User: The target is UPF0292 protein TK1411 from Thermococci.

Target sequence: MYPENYKRFLELIDKLREFEGALIVEGLRDEVALRNLGVRAEIIRLSRLPLSEVALIASSHKEVMILTDFDKKGEELAKKLLNYLAGYPCSVDIETWKELRKLVRKDIKGVEDLYGLYLRVVSVSDPLLEGIQ

Starting nanobody, numbered sequentially along the chain: QVQLVESGGGLVQAGGSLRLSCAASGRTSSIFIMGWFRQAPGKERDIVAAIPIRGGGTYYADSVKGRFTISRDNAKNTVYLQMNSLKPEDTAVYYCNAPYFRQGTRRGATSWGQGTQVTVSS

Here is the predicted structure of the unmutated complex.
Amino acid sequence: MYPENYKRFLELIDKLREFEGALIVEGLRDEVALRNLGVRAEIIRLSRLPLSEVALIASSHKEVMILTDFDKKGEELAKKLLNYLAGYPCSVDIETWKELRKLVRKDIKGVEDLYGLYLRVVSVSDPLLEGIQ
Amino acid sequence: QVQLVESGGGLVQAGGSLRLSCAASGRTSSIFIMGWFRQAPGKERDIVAAIPIRGGGTYYADSVKGRFTISRDNAKNTVYLQMNSLKPEDTAVYYCNAPYFRQGTRRGATSWGQGTQVTVSS
């Protein structure tokens, strides 16, 4: 990831930390990575249940965020989840996933790798840039 | 505000061991990760290991997996790096790092220690 994108990446990580709805990920390693980053939202794993059941459970929240892997399979899963969620009154955030993918897809494959990437970004980031926000 | 103090560096022969300590003070309840980074002469600062304060999995750079262990004593607000089977390539200044939540927000900030020298002779 190019240094000019570090600030936006860290802003998106802060957005994840502030999110309080239901957050859908593919598996346990993704959940662990998000908890390590300080995410407190309820996390629902696709690997445990059919997509229709995941959507039903997530829809009990006012807001739902989709964070699948940043590859083509993750995009297909995100599209299927959007279709299931469209029948419910919850608000769905897919834009965070789209922005993250643009920033990170050349460096990592999925959400499980966000923690390691975050640690690398903070190791080379100007501490003043972090403190300004 | 979070302050960090490293200790435990020194000179050791290849194959030896050292244990680094990093004591945190100040608003330590706002720390969510603590980690170790290192910088060798002429190189960039690189991550070595990190540990979340609440559960989760530790992180290790590939170059240290199986040789280094990060651990935490929450009562003392202290993180340790046990370095075994040391190699000359491990020679660097080792820095402690603690990302934390700034007061009144969920936005992050970062504290760094001053560093402790580790020198591994062949």

Expert: All structures and binding outcomes here are computed, and none rests on an experiment.

User: What happens with N97Y and G108H, both in the nanobody's CDR3?

Expert: Computed binding goes down. N97 originally grazes the target's V122, and G108 its D14 and R17. With both enlarged, the complex cannot be modelled reliably. Crowding is plausible, but neither substitution can be singled out. The starting nanobody remains the baseline.

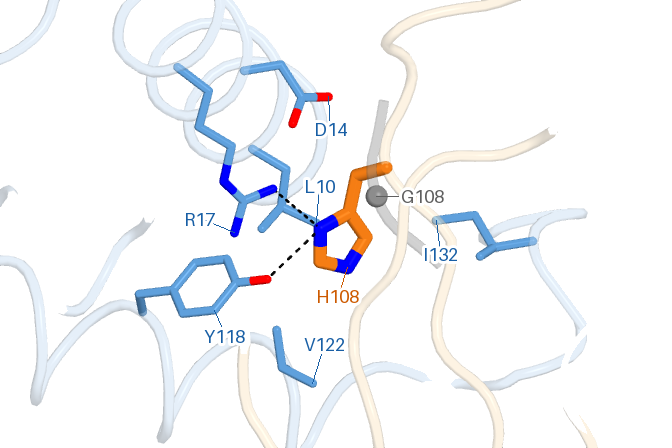
G108H near target D14, R17 and Y118, with the old side chain gray, the new one orange and target residues blue. Only one of the repeated predictions is pictured each time, with dashes for its possible hydrogen bonds; the description keeps to bonds found in a majority of the models.

User: And G108A alone?

Expert: Computed binding goes up sharply, making this the baseline. Where glycine only brushes the target, alanine's backbone hydrogen-bonds to target D14. The binder's R107 gains a salt bridge to D14, and its R45 and R106 bond to the target backbone at S123 and R17 respectively, though F101 leaves R17. Alanine is less flexible than glycine and may steady the loop while adding little bulk.

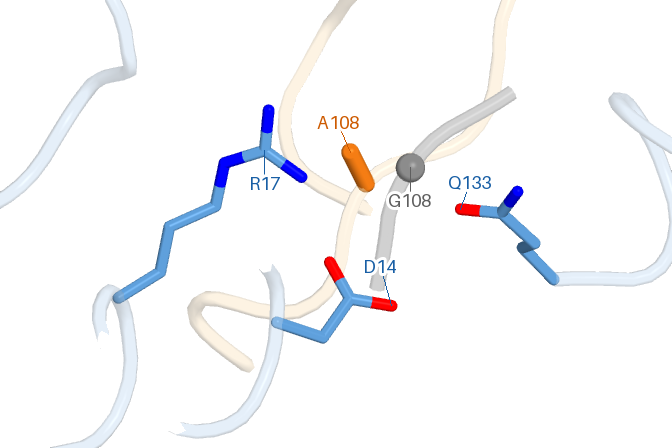
G108A with target D14, R17 and Q133.

User: What about R107S, next door?

Expert: It takes computed binding down, so the baseline stands. Arginine forms salt bridges with D14 and E18 on a target helix. Serine still touches D14, but is short and uncharged, so the lost charge pairing is the likely cost.

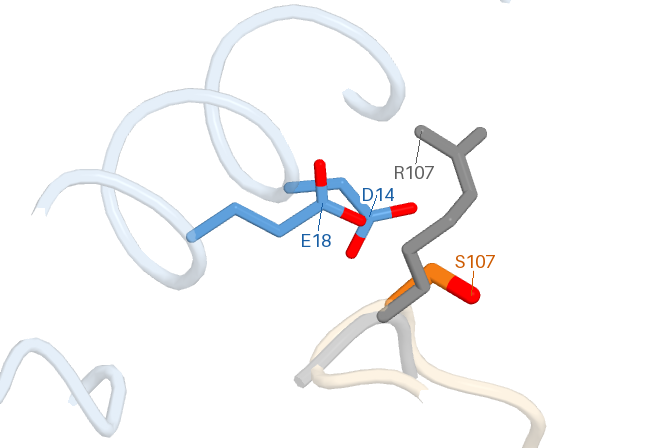
R107S with target D14 and E18.

User: How do R102N and A108T fare together in CDR3?

Expert: Computed binding goes down steeply, and both are discarded. In the baseline, R102 hydrogen-bonds to the target backbone at I132, and A108 to target D14. This design has no dependable pose. Asparagine's shorter reach or threonine's branching could be responsible.

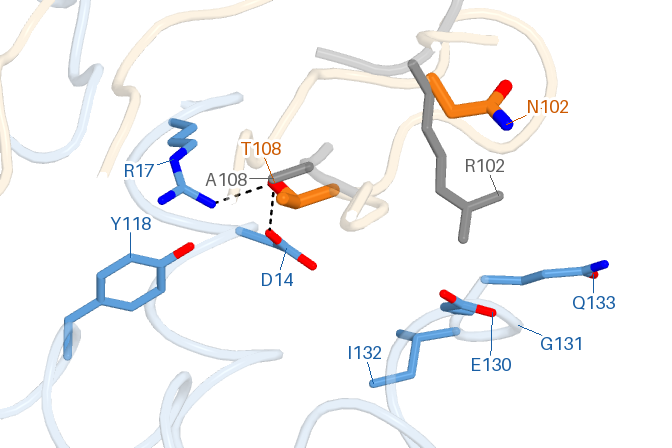
A108T and R102N with target D14, R17, I132 and Q133.

User: What does R107F do?

Expert: Down goes computed binding, by a wide margin, and arginine stays. The prediction settles on no clear arrangement. Phenylalanine is large but cannot form salt bridges with the target's D14 and E18, which suggests that size cannot replace charge here.

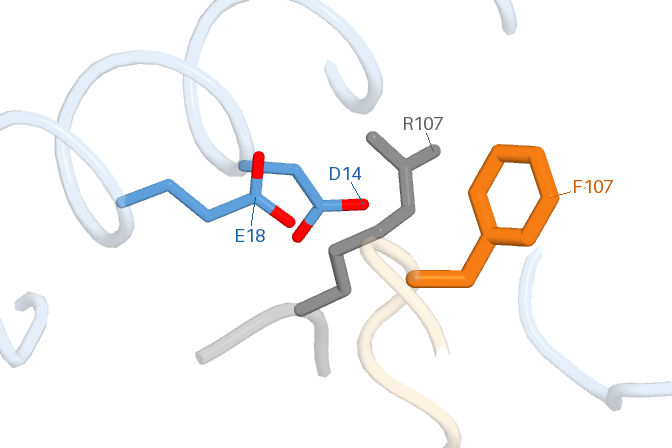
R107F with target D14 and E18.

User: And T110H, further along CDR3?

Expert: Computed binding goes up, and H110 joins the baseline. Threonine only skims target E130, whereas histidine hydrogen-bonds to Y118 and rests against V122 on a target helix. Its polar ring appears to suit this mix of hydroxyl and nonpolar surface, even though the binder's F101 loses touch with target G38.

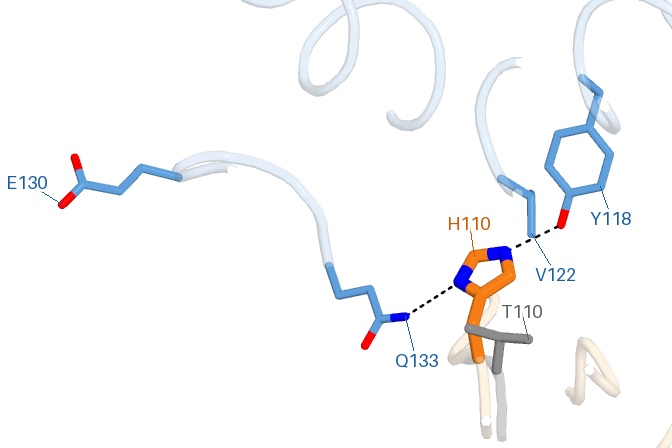
T110H with target Y118, V122 and E130.

User: With H110 in place, what does R107S give?

Expert: Computed binding goes down a long way, so it is not kept. Serine touches target D14 and its backbone hydrogen-bonds to E18, but arginine's salt bridge to E18 is gone. A neutral bond seems a poor exchange on this acidic patch.

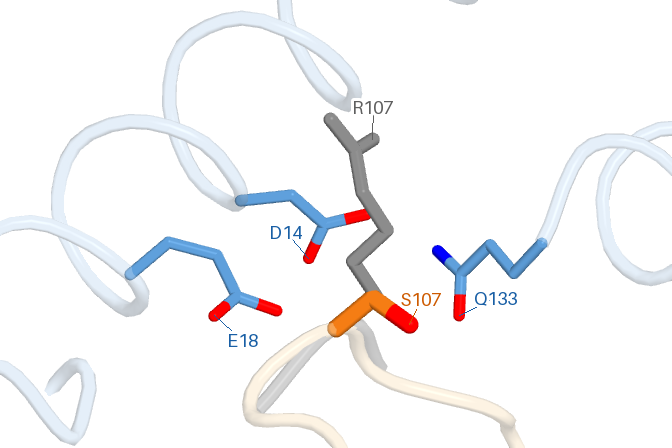
R107S with target D14 and E18.

User: What about R106D in the same loop?

Expert: This sends computed binding far down, and the baseline holds. R106 lies along the target's R17 and R40 and hydrogen-bonds to the backbone of R17 and G38. Aspartate removes the like charge near R40, yet no credible pose emerges. Arginine's reach and ability to donate hydrogen bonds probably outweigh the repulsion.

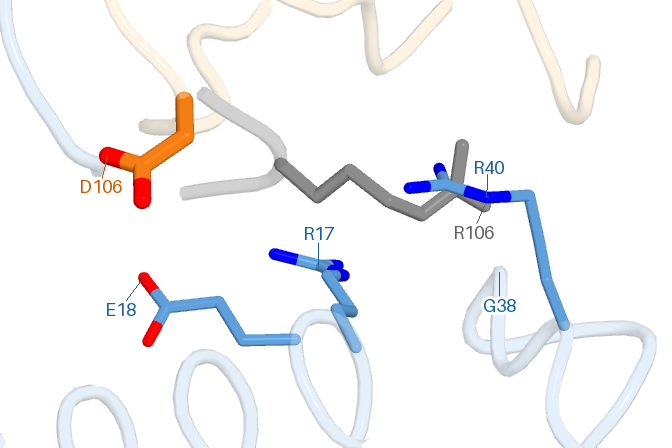
R106D with target R17, G38 and R40.

User: In CDR2, what comes of P52L with G57L?

Expert: Computed binding goes down, and neither carries forward. L52 keeps proline's contact with target N36 and adds Y115, while L57 only grazes N36 and loses glycine's faint touch on Y115. In CDR1, F32 parts from target L37 and I33 from Y118. The two effects cannot be separated.

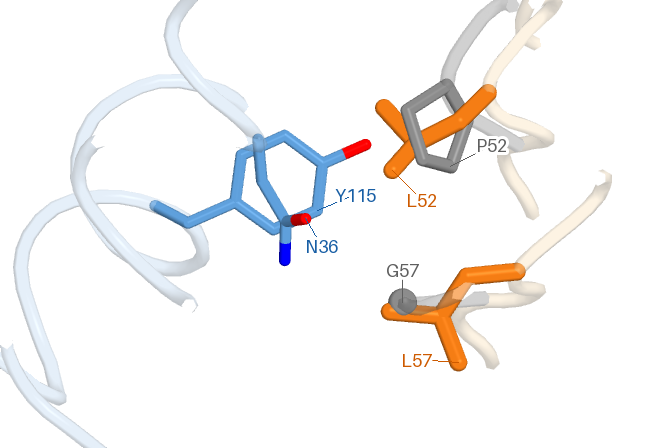
P52L and G57L with target N36 and Y115.

User: And Y59R, also in CDR2?

Expert: Computed binding stays about level, so the baseline keeps tyrosine. Its ring lies against the target's G116 and L119, while arginine lies against Y115 and G116. Trading one neighbour for another on this helix may even out.

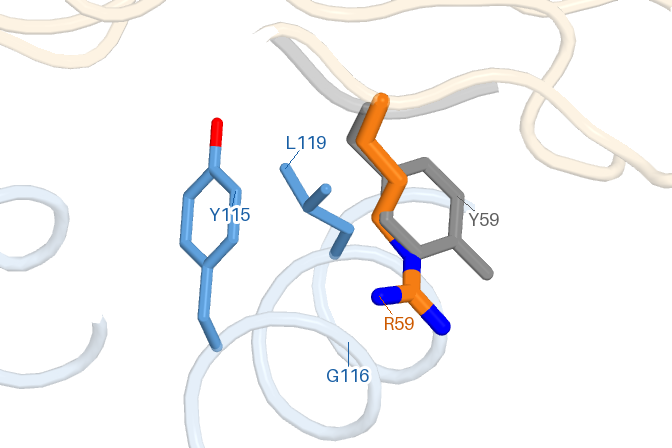
Y59R with target Y115, G116 and L119.

User: Back in CDR3, how about N97S with R106Y?

Expert: The pair brings computed binding down and is set aside. S97 gives up a light touch on target V122. Y106 sits against the target's R17, E18 and R40, but lacks arginine's hydrogen bonds to the target backbone. That loss could explain the result, though S97 may contribute.

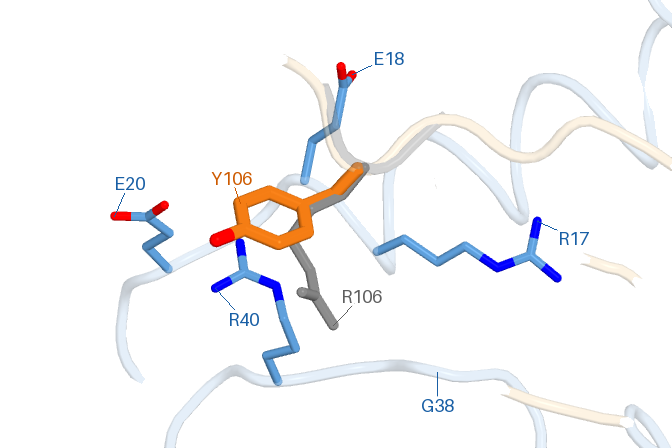
R106Y with target R17, E18, G38 and R40.

User: What happens with R107P?

Expert: Computed binding goes down heavily, and R107 is retained. The pose shifts, with proline meeting the target's K7 and L10 instead of D14 and E18. The binder's F101 and G57 gain contacts, but R45 and R106 lose their bonds to the target backbone at S123 and R17. Proline removes the charge and may also distort the loop.

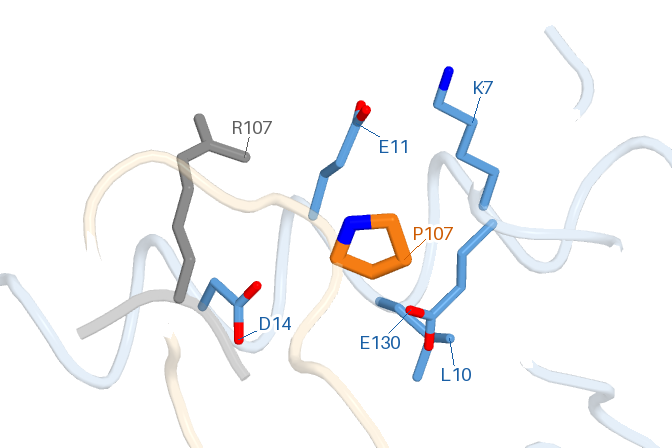
R107P with target K7, L10 and D14, the old binder laid onto the new pose.

User: And Y59F?

Expert: Computed binding is essentially unchanged, and the baseline stays. Phenylalanine covers the same target residues, G116 and L119, so tyrosine's hydroxyl appears dispensable.

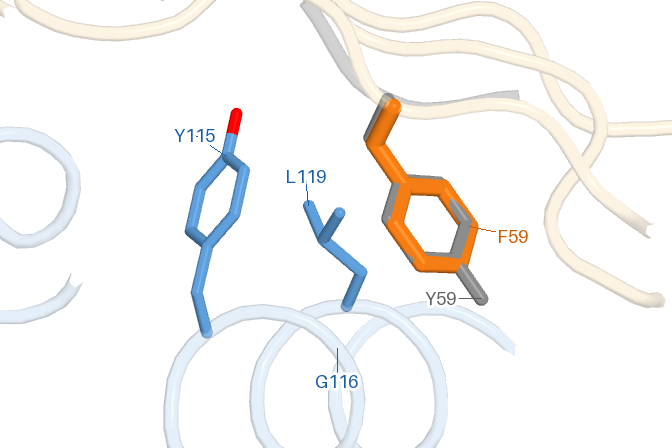
Y59F with target Y115, G116 and L119.

User: What about P52I in CDR2 with P99A in CDR3?

Expert: Together they move computed binding up, and both enter the baseline. I52 keeps target N36 and adds Y115, while A99 only skims the Y118 that proline rests against. The binder's F32 and I33 lose target L37 and Y118. The leucine design shows the same gain at 52 and the same CDR1 losses, so these contacts do not explain the difference, and neither substitution can take the credit alone.

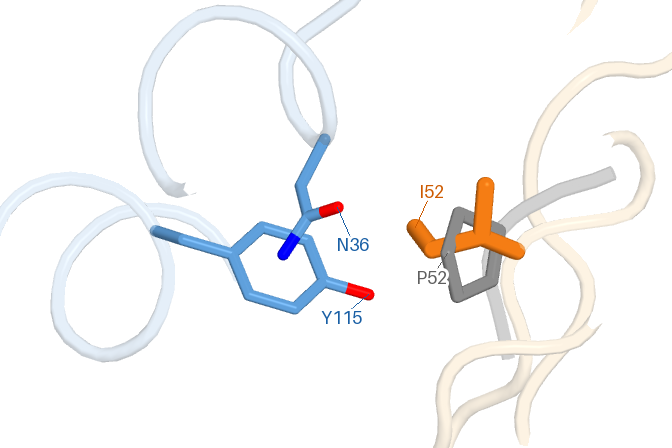
P52I with target N36 and Y115.

User: How does R106E with H110F turn out?

Expert: Computed binding goes down drastically, leaving the baseline as it is. The binding mode becomes too uncertain to read. Glutamate cannot donate R106's hydrogen bonds to the target backbone, and phenylalanine cannot make those H110 now forms with target Y118 and E130. Either loss might matter.

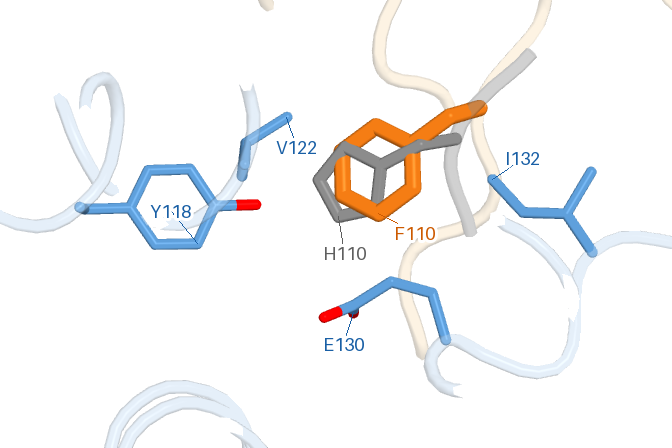
H110F with target Y118, V122 and E130.

User: And R102K in CDR3?

Expert: Computed binding hardly moves, and arginine is kept. Here R102 hydrogen-bonds to the target backbone at E130 and leans on Q133, while lysine merely brushes Q133. Those contacts at the target's tail seem to add little.

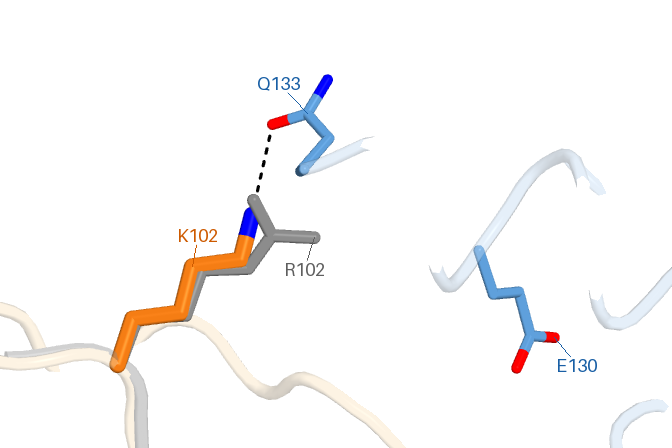
R102K with target E130 and Q133.

User: Which design is best overall?

Expert: The one carrying P52I, P99A, G108A and T110H. Its computed binding is far above the start, with a confidently predicted interface.

Final sequence: QVQLVESGGGLVQAGGSLRLSCAASGRTSSIFIMGWFRQAPGKERDIVAAIIIRGGGTYYADSVKGRFTISRDNAKNTVYLQMNSLKPEDTAVYYCNAAYFRQGTRRAAHSWGQGTQVTVSS

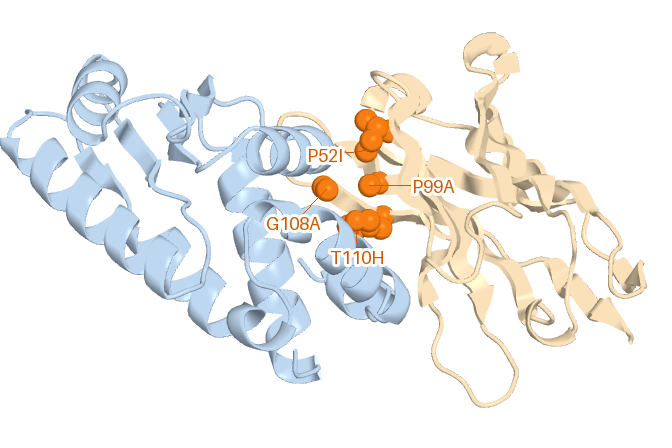
The whole final complex, target pale blue and binder pale orange, with side chains that differ from the start as orange spheres.

User: What does this target want from a binder?

Expert: The predictions favor a CDR3 with arginine at 107 to pair with the target's acidic D14 and E18, and arginine at 106 to reach the target backbone at R17 and G38. They favor a small alanine at 108, whose backbone bonds to D14, and histidine at 110, a polar ring that meets the target's Y118, V122 and E130.

The target helix from Y115 to V124 takes largely nonpolar contacts from the binder's F37, I47, A50, I52, Y59 and W112, with R45 bonding to target S123, although the framework positions are untested. I52 is supported only in combination with A99. Position 59 tolerates phenylalanine or arginine, and 102 tolerates lysine.

The predictions argue most clearly against removing the charge at 107 or putting an acid at 106. Larger residues at 108, leucine at 57 and phenylalanine at 110 also look unfavorable, but that evidence comes only from paired substitutions.